The target is a MerR-family DNA-binding transcriptional regulator from Alphaproteobacteria.

Target sequence: MKIGELAEATGLTRDTIRFYERNGLIKSEAGKQATNSYRDYPEELVFRLNIIQQARDAGVSVSDIKAIFDALDGSCDPADAKLVVAEKIAELEASKQQIESTIAFFKQQLANL

Starting binder: SMYEVLVFVLKIAIHVKSVDETLDDMLEVYENNAEDFTADDIEDSIDQAEELKEDTEKKIRKAKRIRREMFGEDN

Here is the predicted structure of the unmutated complex.
Amino acid sequence: MKIGELAEATGLTRDTIRFYERNGLIKSEAGKQATNSYRDYPEELVFRLNIIQQARDAGVSVSDIKAIFDALDGSCDPADAKLVVAEKIAELEASKQQIESTIAFFKQQLANL
Amino acid sequence: SMYEVLVFVLKIAIHVKSVDETLDDMLEVYENNAEDFTADDIEDSIDQAEELKEDTEKKIRKAKRIRREMFGEDN
């Protein structure tokens, strides 16, 4: 599909889509005609852009998204993918500890009423 | 597939950020309104945090399953 159709399907601006392409988060294909420089965007990019946008809205940096894609999306060393998953488990465990501390804080406040 | 793992890893990053923000917001609301916070308000905060903990635990279990299936559990 053309960039305008992709923008409509995702709700993103053309500039945002081009920004993600410049940063290596998505990849377009050359047009089929030699004199036509307009890029073709595969339909599966709709889902990929929606996930990228969700991460961006949550405050995940473009460089962090790219690092995840580079580790998992290509023919990269399986050891790199293993490390990314291990890092995410550690981040989730840290988040769990923060939640537990917050629960303990509120339980203490409740007990002091 | 590796694409499904990629999507899940991004959802973890989103979740971790959301946890940080939700906890910060909960504590800020409490600190700014502590004198007016009822026992019911505190219990609602605990219930919200417990639900967030359960969601986090589900993601940990799924991430560990993916690690086992892709790389073997002994590594």

All the structures and binding outcomes here are computer predictions, not measurements.

## Design 1: A13->M

A13->M, in the binder's first helix, is predicted to boost binding over the starting sequence. Alanine reaches only the target's V60, whereas methionine also lies against target D64, I68 and K88. A long, flexible, nonpolar side chain probably fills space that the methyl group leaves empty. This design becomes the reference, the best so far, on which the next swap is made.

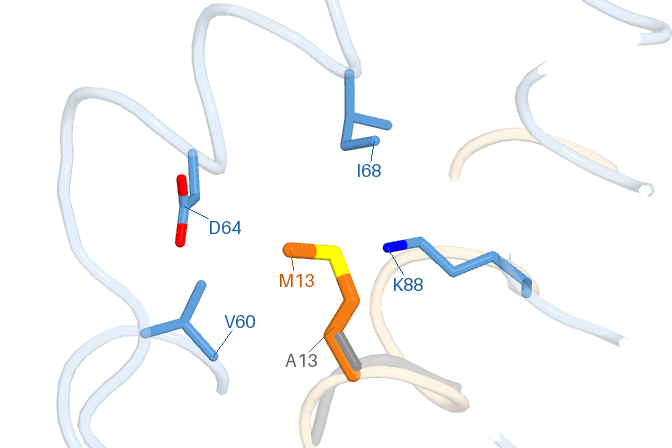
A13->M beside target V60, D64, I68 and K88, with the old side chain gray, the new one orange and target residues blue. These views use one predicted model apiece and draw its polar contacts as dashes; the description keeps to bonds found in a majority of the models.

## Design 2: E43->Q

Predicted binding is essentially unchanged by E43->Q in the second helix. Glutamate rests on target L110, and glutamine only grazes it. Neither that contact nor the negative charge seems to matter much, and the reference keeps E43.

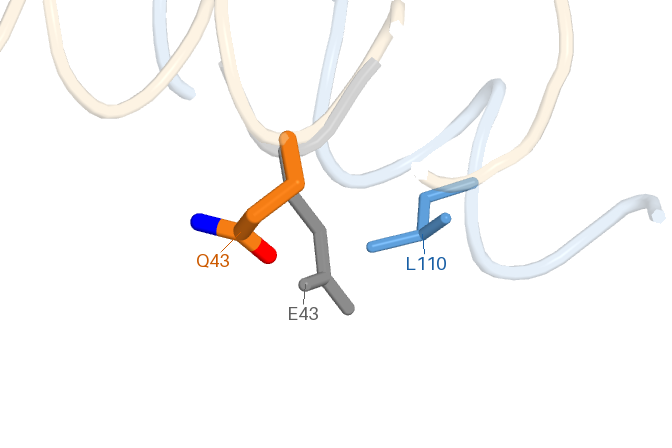
E43->Q next to target L110.

## Design 3: I12->A and I14->L

Together, the first-helix swaps I12->A and I14->L are expected to hurt. Alanine keeps target L92 but loses K88, while leucine trades target Q54 and A55 for V60, staying on A58. Nearby, binder V9 loses target L72, and binder L10 loses target I65 and F69. The helix appears less well seated, though either swap could be responsible. Neither is kept.

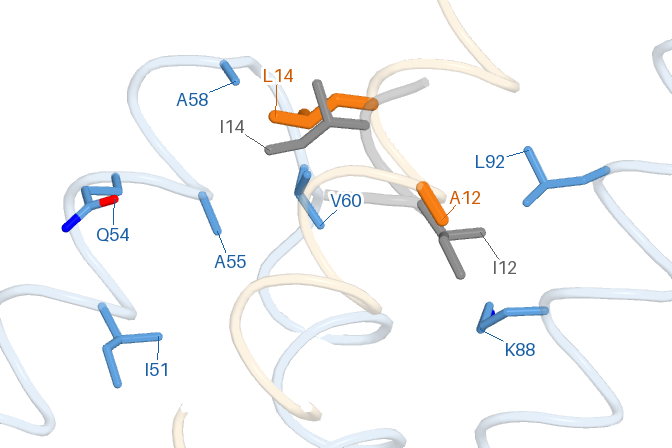
I12->A and I14->L among target Q54, A55, A58, V60, K88 and L92.

## Design 4: A49->Q and E50->K

In the second helix, A49->Q with E50->K is predicted to diminish binding. Both original residues touch target I103. Glutamine adds target T102 and F106 and a hydrogen bond to the I103 backbone, but lysine leaves I103 and sits near target K107. Repulsion between the lysines, or the cost of burying a polar amide, may outweigh the added packing. The reference stands.

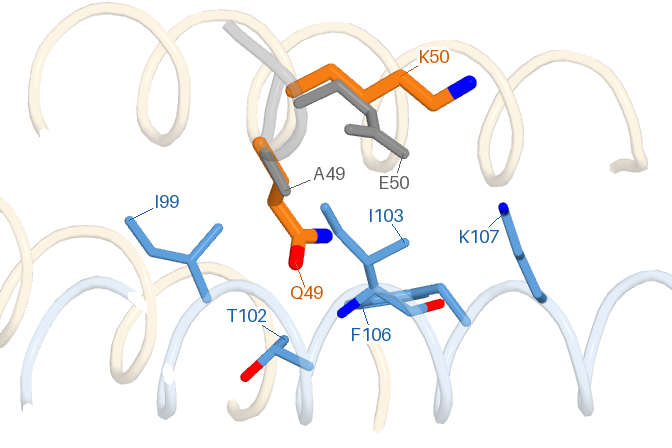
A49->Q and E50->K with target T102, I103, F106 and K107.

## Design 5: I46->P

I46->P is expected to hurt badly. Isoleucine sits against target F106 and K107, while the proline variant cannot be placed on the target with any confidence. Proline lacks the backbone NH needed for helical hydrogen bonding, so it likely distorts the second helix as well as removing packing. I46 stays.

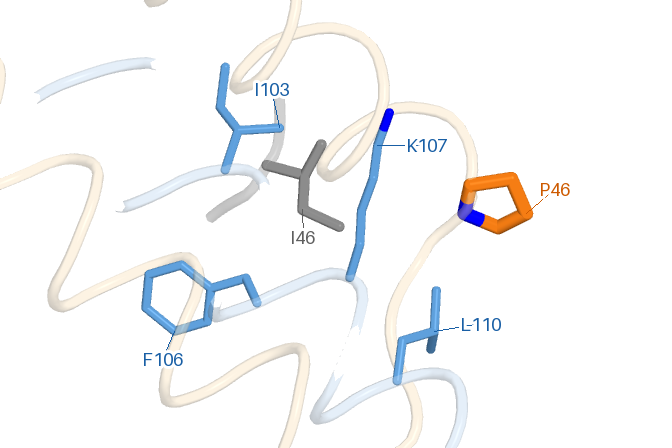
I46->P laid onto the reference pose, near target I103, F106, K107 and L110.

## Design 6: Y3->K and L10->F

Combining Y3->K and L10->F in the first helix is predicted to boost binding. Lysine touches target F47, as tyrosine does. Phenylalanine keeps leucine's contacts with target I51, I65 and F69 and extends to A55 and I68. Fuller occupation of this hydrophobic pocket is a plausible explanation, although the pairing prevents giving either swap sole credit. Both enter the new reference.

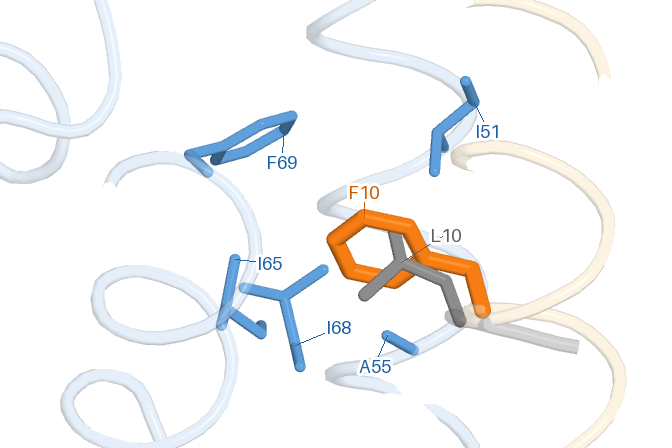
L10->F among target I51, A55, I65, I68 and F69.

## Design 7: F10->L and D25->E

F10->L paired with D25->E is predicted to diminish binding. Leucine gives up target A55 and I68, and binder K3 comes off target F47. Binder position 25, further along the first helix, has no lasting contact with the target as either acid. That points to the lost ring as the likelier cause, and the reference keeps F10 and D25.

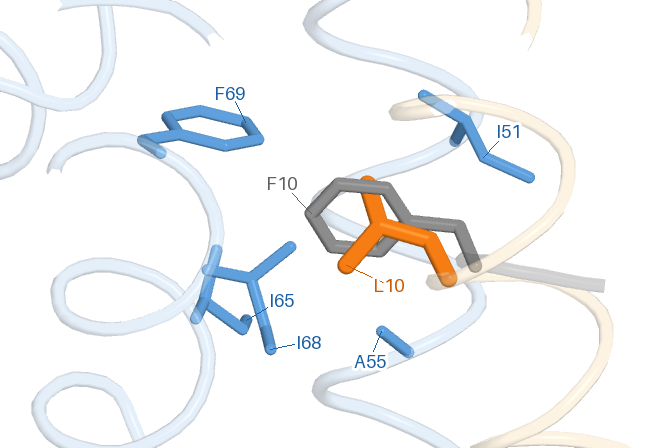
F10->L with target I51, A55, I65, I68 and F69.

## Design 8: I60->V and R67->E

The second-helix swaps I60->V and R67->E leave predicted binding about level. The shorter valine still meets target L92 and E93 but misses K96. Binder position 67 leans on target I89 with either charge, which suggests that the side chain's carbon stem is what counts there. Neither swap is carried forward.

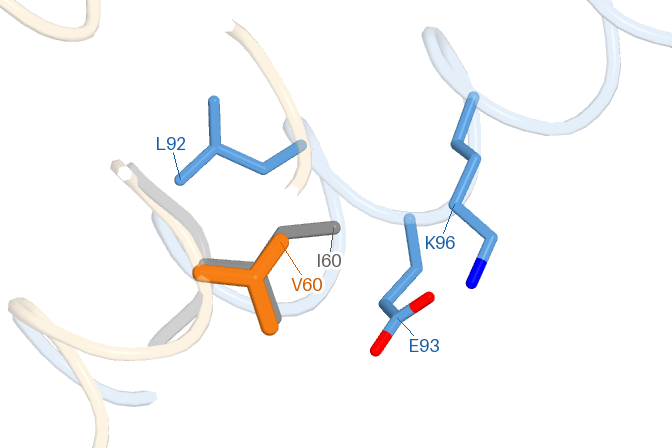
I60->V beside target L92, E93 and K96.

## Design 9: I12->K

On its own, I12->K is expected to hurt. Isoleucine lies on target K88 and L92, whereas lysine meets target V60 and the binder shifts. In the new pose, binder K3 and V7 lose target F47, and binder L6 loses target F69. Fresh contacts, such as binder F8 on target I68, apparently do not compensate. A positive charge probably fits poorly between a leucine and another lysine, and I12 is retained.

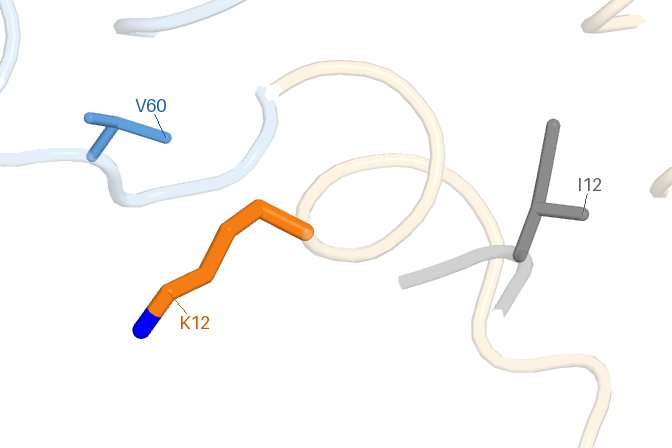
I12->K near target V60, with the old binder laid onto the new pose.

## Design 10: F10->L and M13->P

With F10->L and M13->P, binding is predicted to diminish. Here leucine touches the same target residues as phenylalanine, but proline keeps only target V60, losing D64, I68 and K88. Binder M2 and V9 shed contacts too. Proline may both vacate the space methionine fills and strain the first helix, though its effect is not isolated. The reference is unchanged.

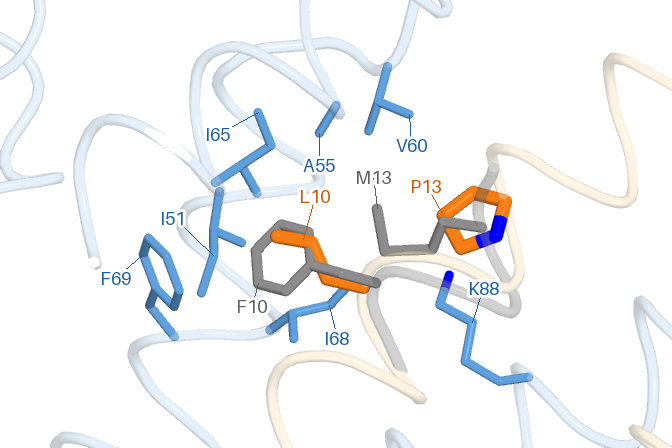
F10->L and M13->P among target I51, V60, I65, I68, F69 and K88.

## Design 11: V5->D and K59->Y

V5->D in the first helix and K59->Y in the second are together expected to hurt. Valine brushes target L72 and V85, while aspartate makes no consistent contact. Tyrosine simply takes lysine's place on target L92. Binder M2 also loses target A81, and binder V9 loses target V84. Aspartate, charged and a poor helix former, may unsettle this nonpolar region, but tyrosine could contribute as well. Both are dropped.

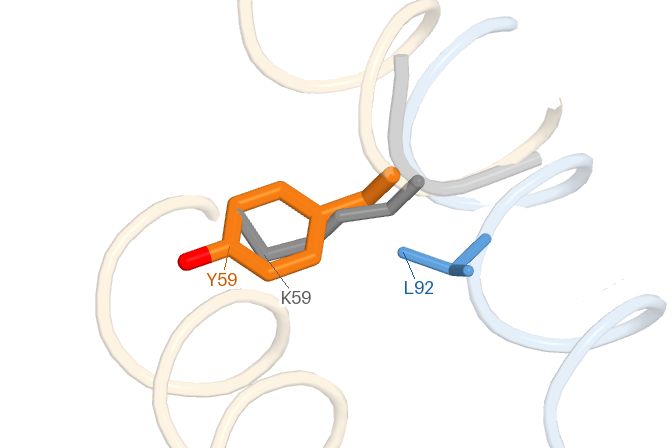
K59->Y against target L92.

## Design 12: I12->F and A39->S

The pair I12->F and A39->S is predicted to diminish binding. Phenylalanine meets target K88 and L92 just as isoleucine does, and serine in the second helix, like alanine, only skims target L110 and L113. The contacts do not explain this result. The reference stays as it is.

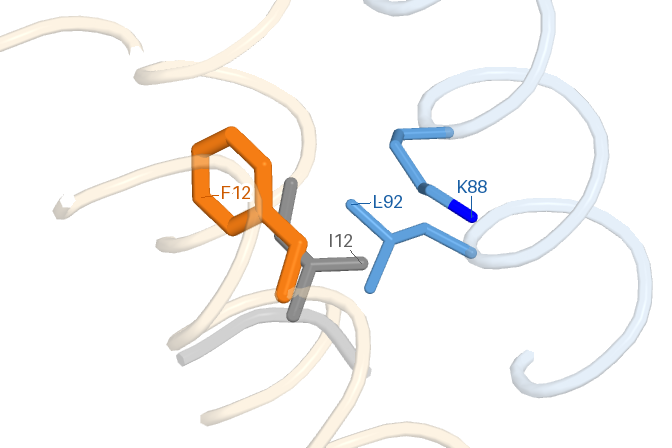
I12->F with target K88 and L92.

## Design 13: L6->A

L6->A is predicted to diminish binding sharply. This first-helix leucine nestles against target F69 and L72, which alanine can hardly reach, and binder V9 loses target L72 as well. Since this is a lone swap, it is good evidence that the modelled interface depends on nonpolar bulk here. L6 remains.

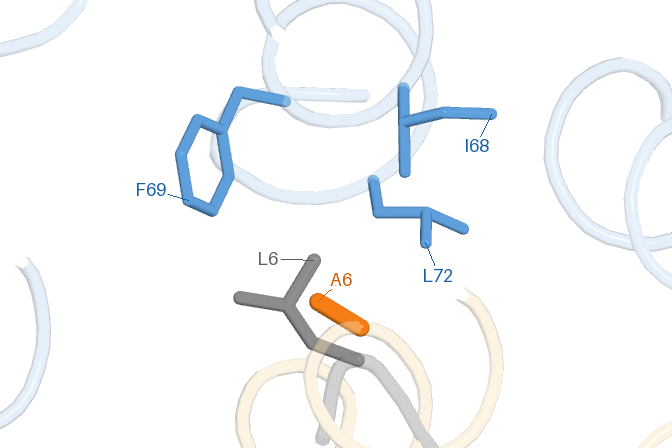
L6->A beside target I68, F69 and L72.

## Design 14: I46->V

Little difference is expected from I46->V. Valine preserves isoleucine's contacts with target F106 and K107 despite being a carbon smaller. This tolerance supports the idea that proline's trouble at the same position comes largely from the backbone. The reference keeps isoleucine.

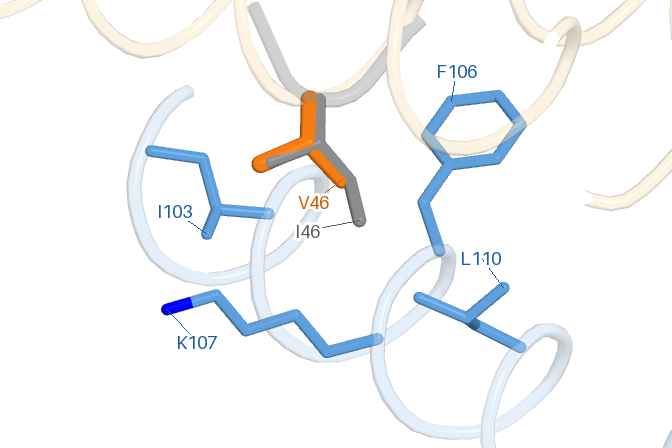
I46->V near target I103, F106, K107 and L110.

## Design 15: K59->E and I60->R

The neighboring swaps K59->E and I60->R are expected to hurt. Glutamate stays on target L92. Arginine keeps target L92 and E93 and forms a salt bridge to E93, but binder K64 loses its own bridge to that residue. Arginine also puts positive charge near target K96, where isoleucine offers packing. The likely net effect is an exchanged salt bridge plus new repulsion, and neither swap is kept.

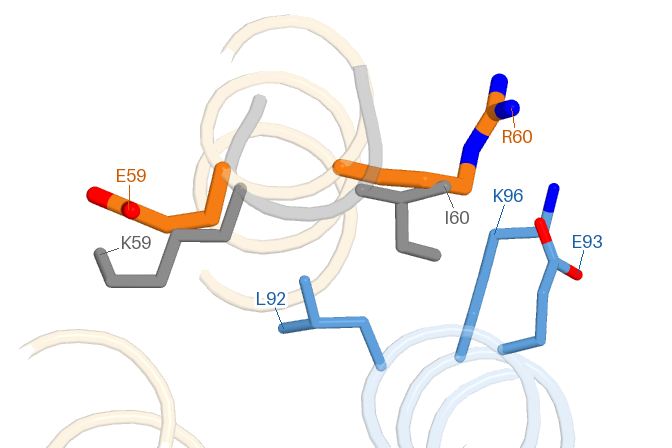
K59->E and I60->R with target L92, E93 and K96.

## Design 16: F10->L and I60->L

Predicted binding holds roughly steady with F10->L and I60->L. Binder L10 lacks the ring's contacts with target A55 and I68, while binder L60 exchanges target K96 for I89 and keeps L92 and E93. The second swap may offset a loss from the first, or the ring's advantage may be modest. The reference carries on with F10 and I60.

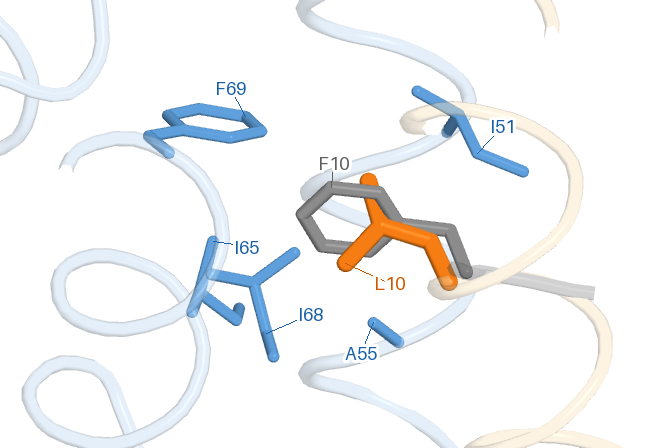
F10->L amid target I51, A55, I65, I68 and F69.

## Design 17: V16->L and A49->M

V16->L and A49->M, one in each helix, are together expected to help. Leucine adds target L92 to valine's contact with E91. Methionine spreads from target I103 to T102 and F106, although binder K53 loses its salt bridge to target E100. Glutamine reaches the same residues in design 4, so this patch may prefer a nonpolar partner, but both designs include a second swap. L16 and M49 join the reference.

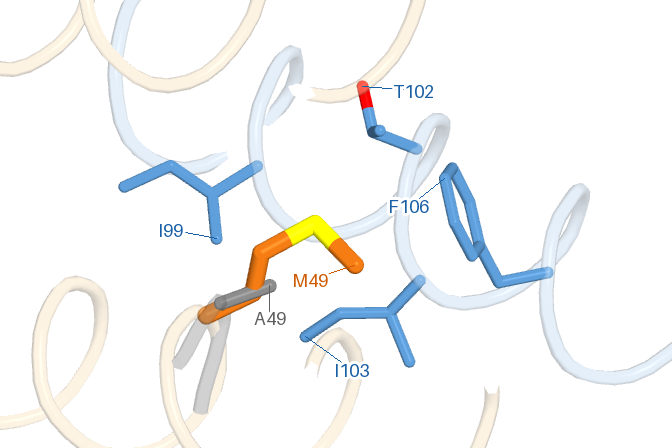
A49->M with target I99, T102, I103 and F106.

## Design 18: E50->F

E50->F has no appreciable effect on predicted binding. The ring keeps target I103 and adds K107, and the bridge from binder K53 to target E100 returns. These extra contacts bring no evident gain, for reasons the structure leaves unclear, and E50 stays.

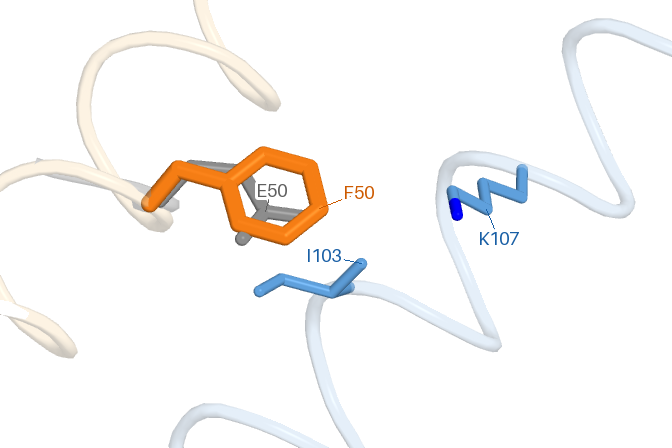
E50->F beside target I103 and K107.

## The resulting binder

The overall best is design 17, which carries Y3->K, L10->F, A13->M, V16->L and A49->M. It is predicted to bind far better than the starting sequence, and its interface is modelled with confidence.

Final binder: SMKEVLVFVFKIMIHLKSVDETLDDMLEVYENNAEDFTADDIEDSIDQMEELKEDTEKKIRKAKRIRREMFGEDN

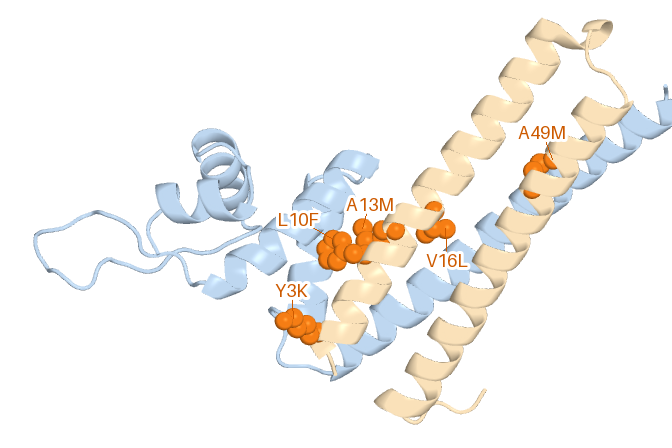
The whole final complex, with the target pale blue, the binder pale orange and side chains that differ from the start as orange spheres.

## What this target wants

The predictions favor sizable nonpolar side chains along the binder's first helix. The clearest cases are L6 against target F69 and L72, and M13 reaching target V60, D64, I68 and K88. Phenylalanine at binder position 10 appears to suit the pocket around target I51, I65 and F69, though that evidence comes from paired swaps. At binder position 12, isoleucine fares better than any design with alanine, lysine or phenylalanine.

Along the target's last helix, the predictions favor binder L16 and M49 as a pair, extending nonpolar cover to target L92 and F106. Binder position 46 accepts isoleucine or valine, and position 60 seems to tolerate isoleucine, valine or leucine. The lone swaps at binder positions 43 and 50 make little difference.

The predictions argue against proline within the helices, shrinking binder L6 and placing lysine at binder position 12. More tentatively, they disfavor aspartate at binder position 5 and positive charges close to target K96 or K107. Overall, the expected gains accompany fuller hydrophobic packing, while none of the designs that add a hydrogen bond or salt bridge at a swapped position comes out ahead.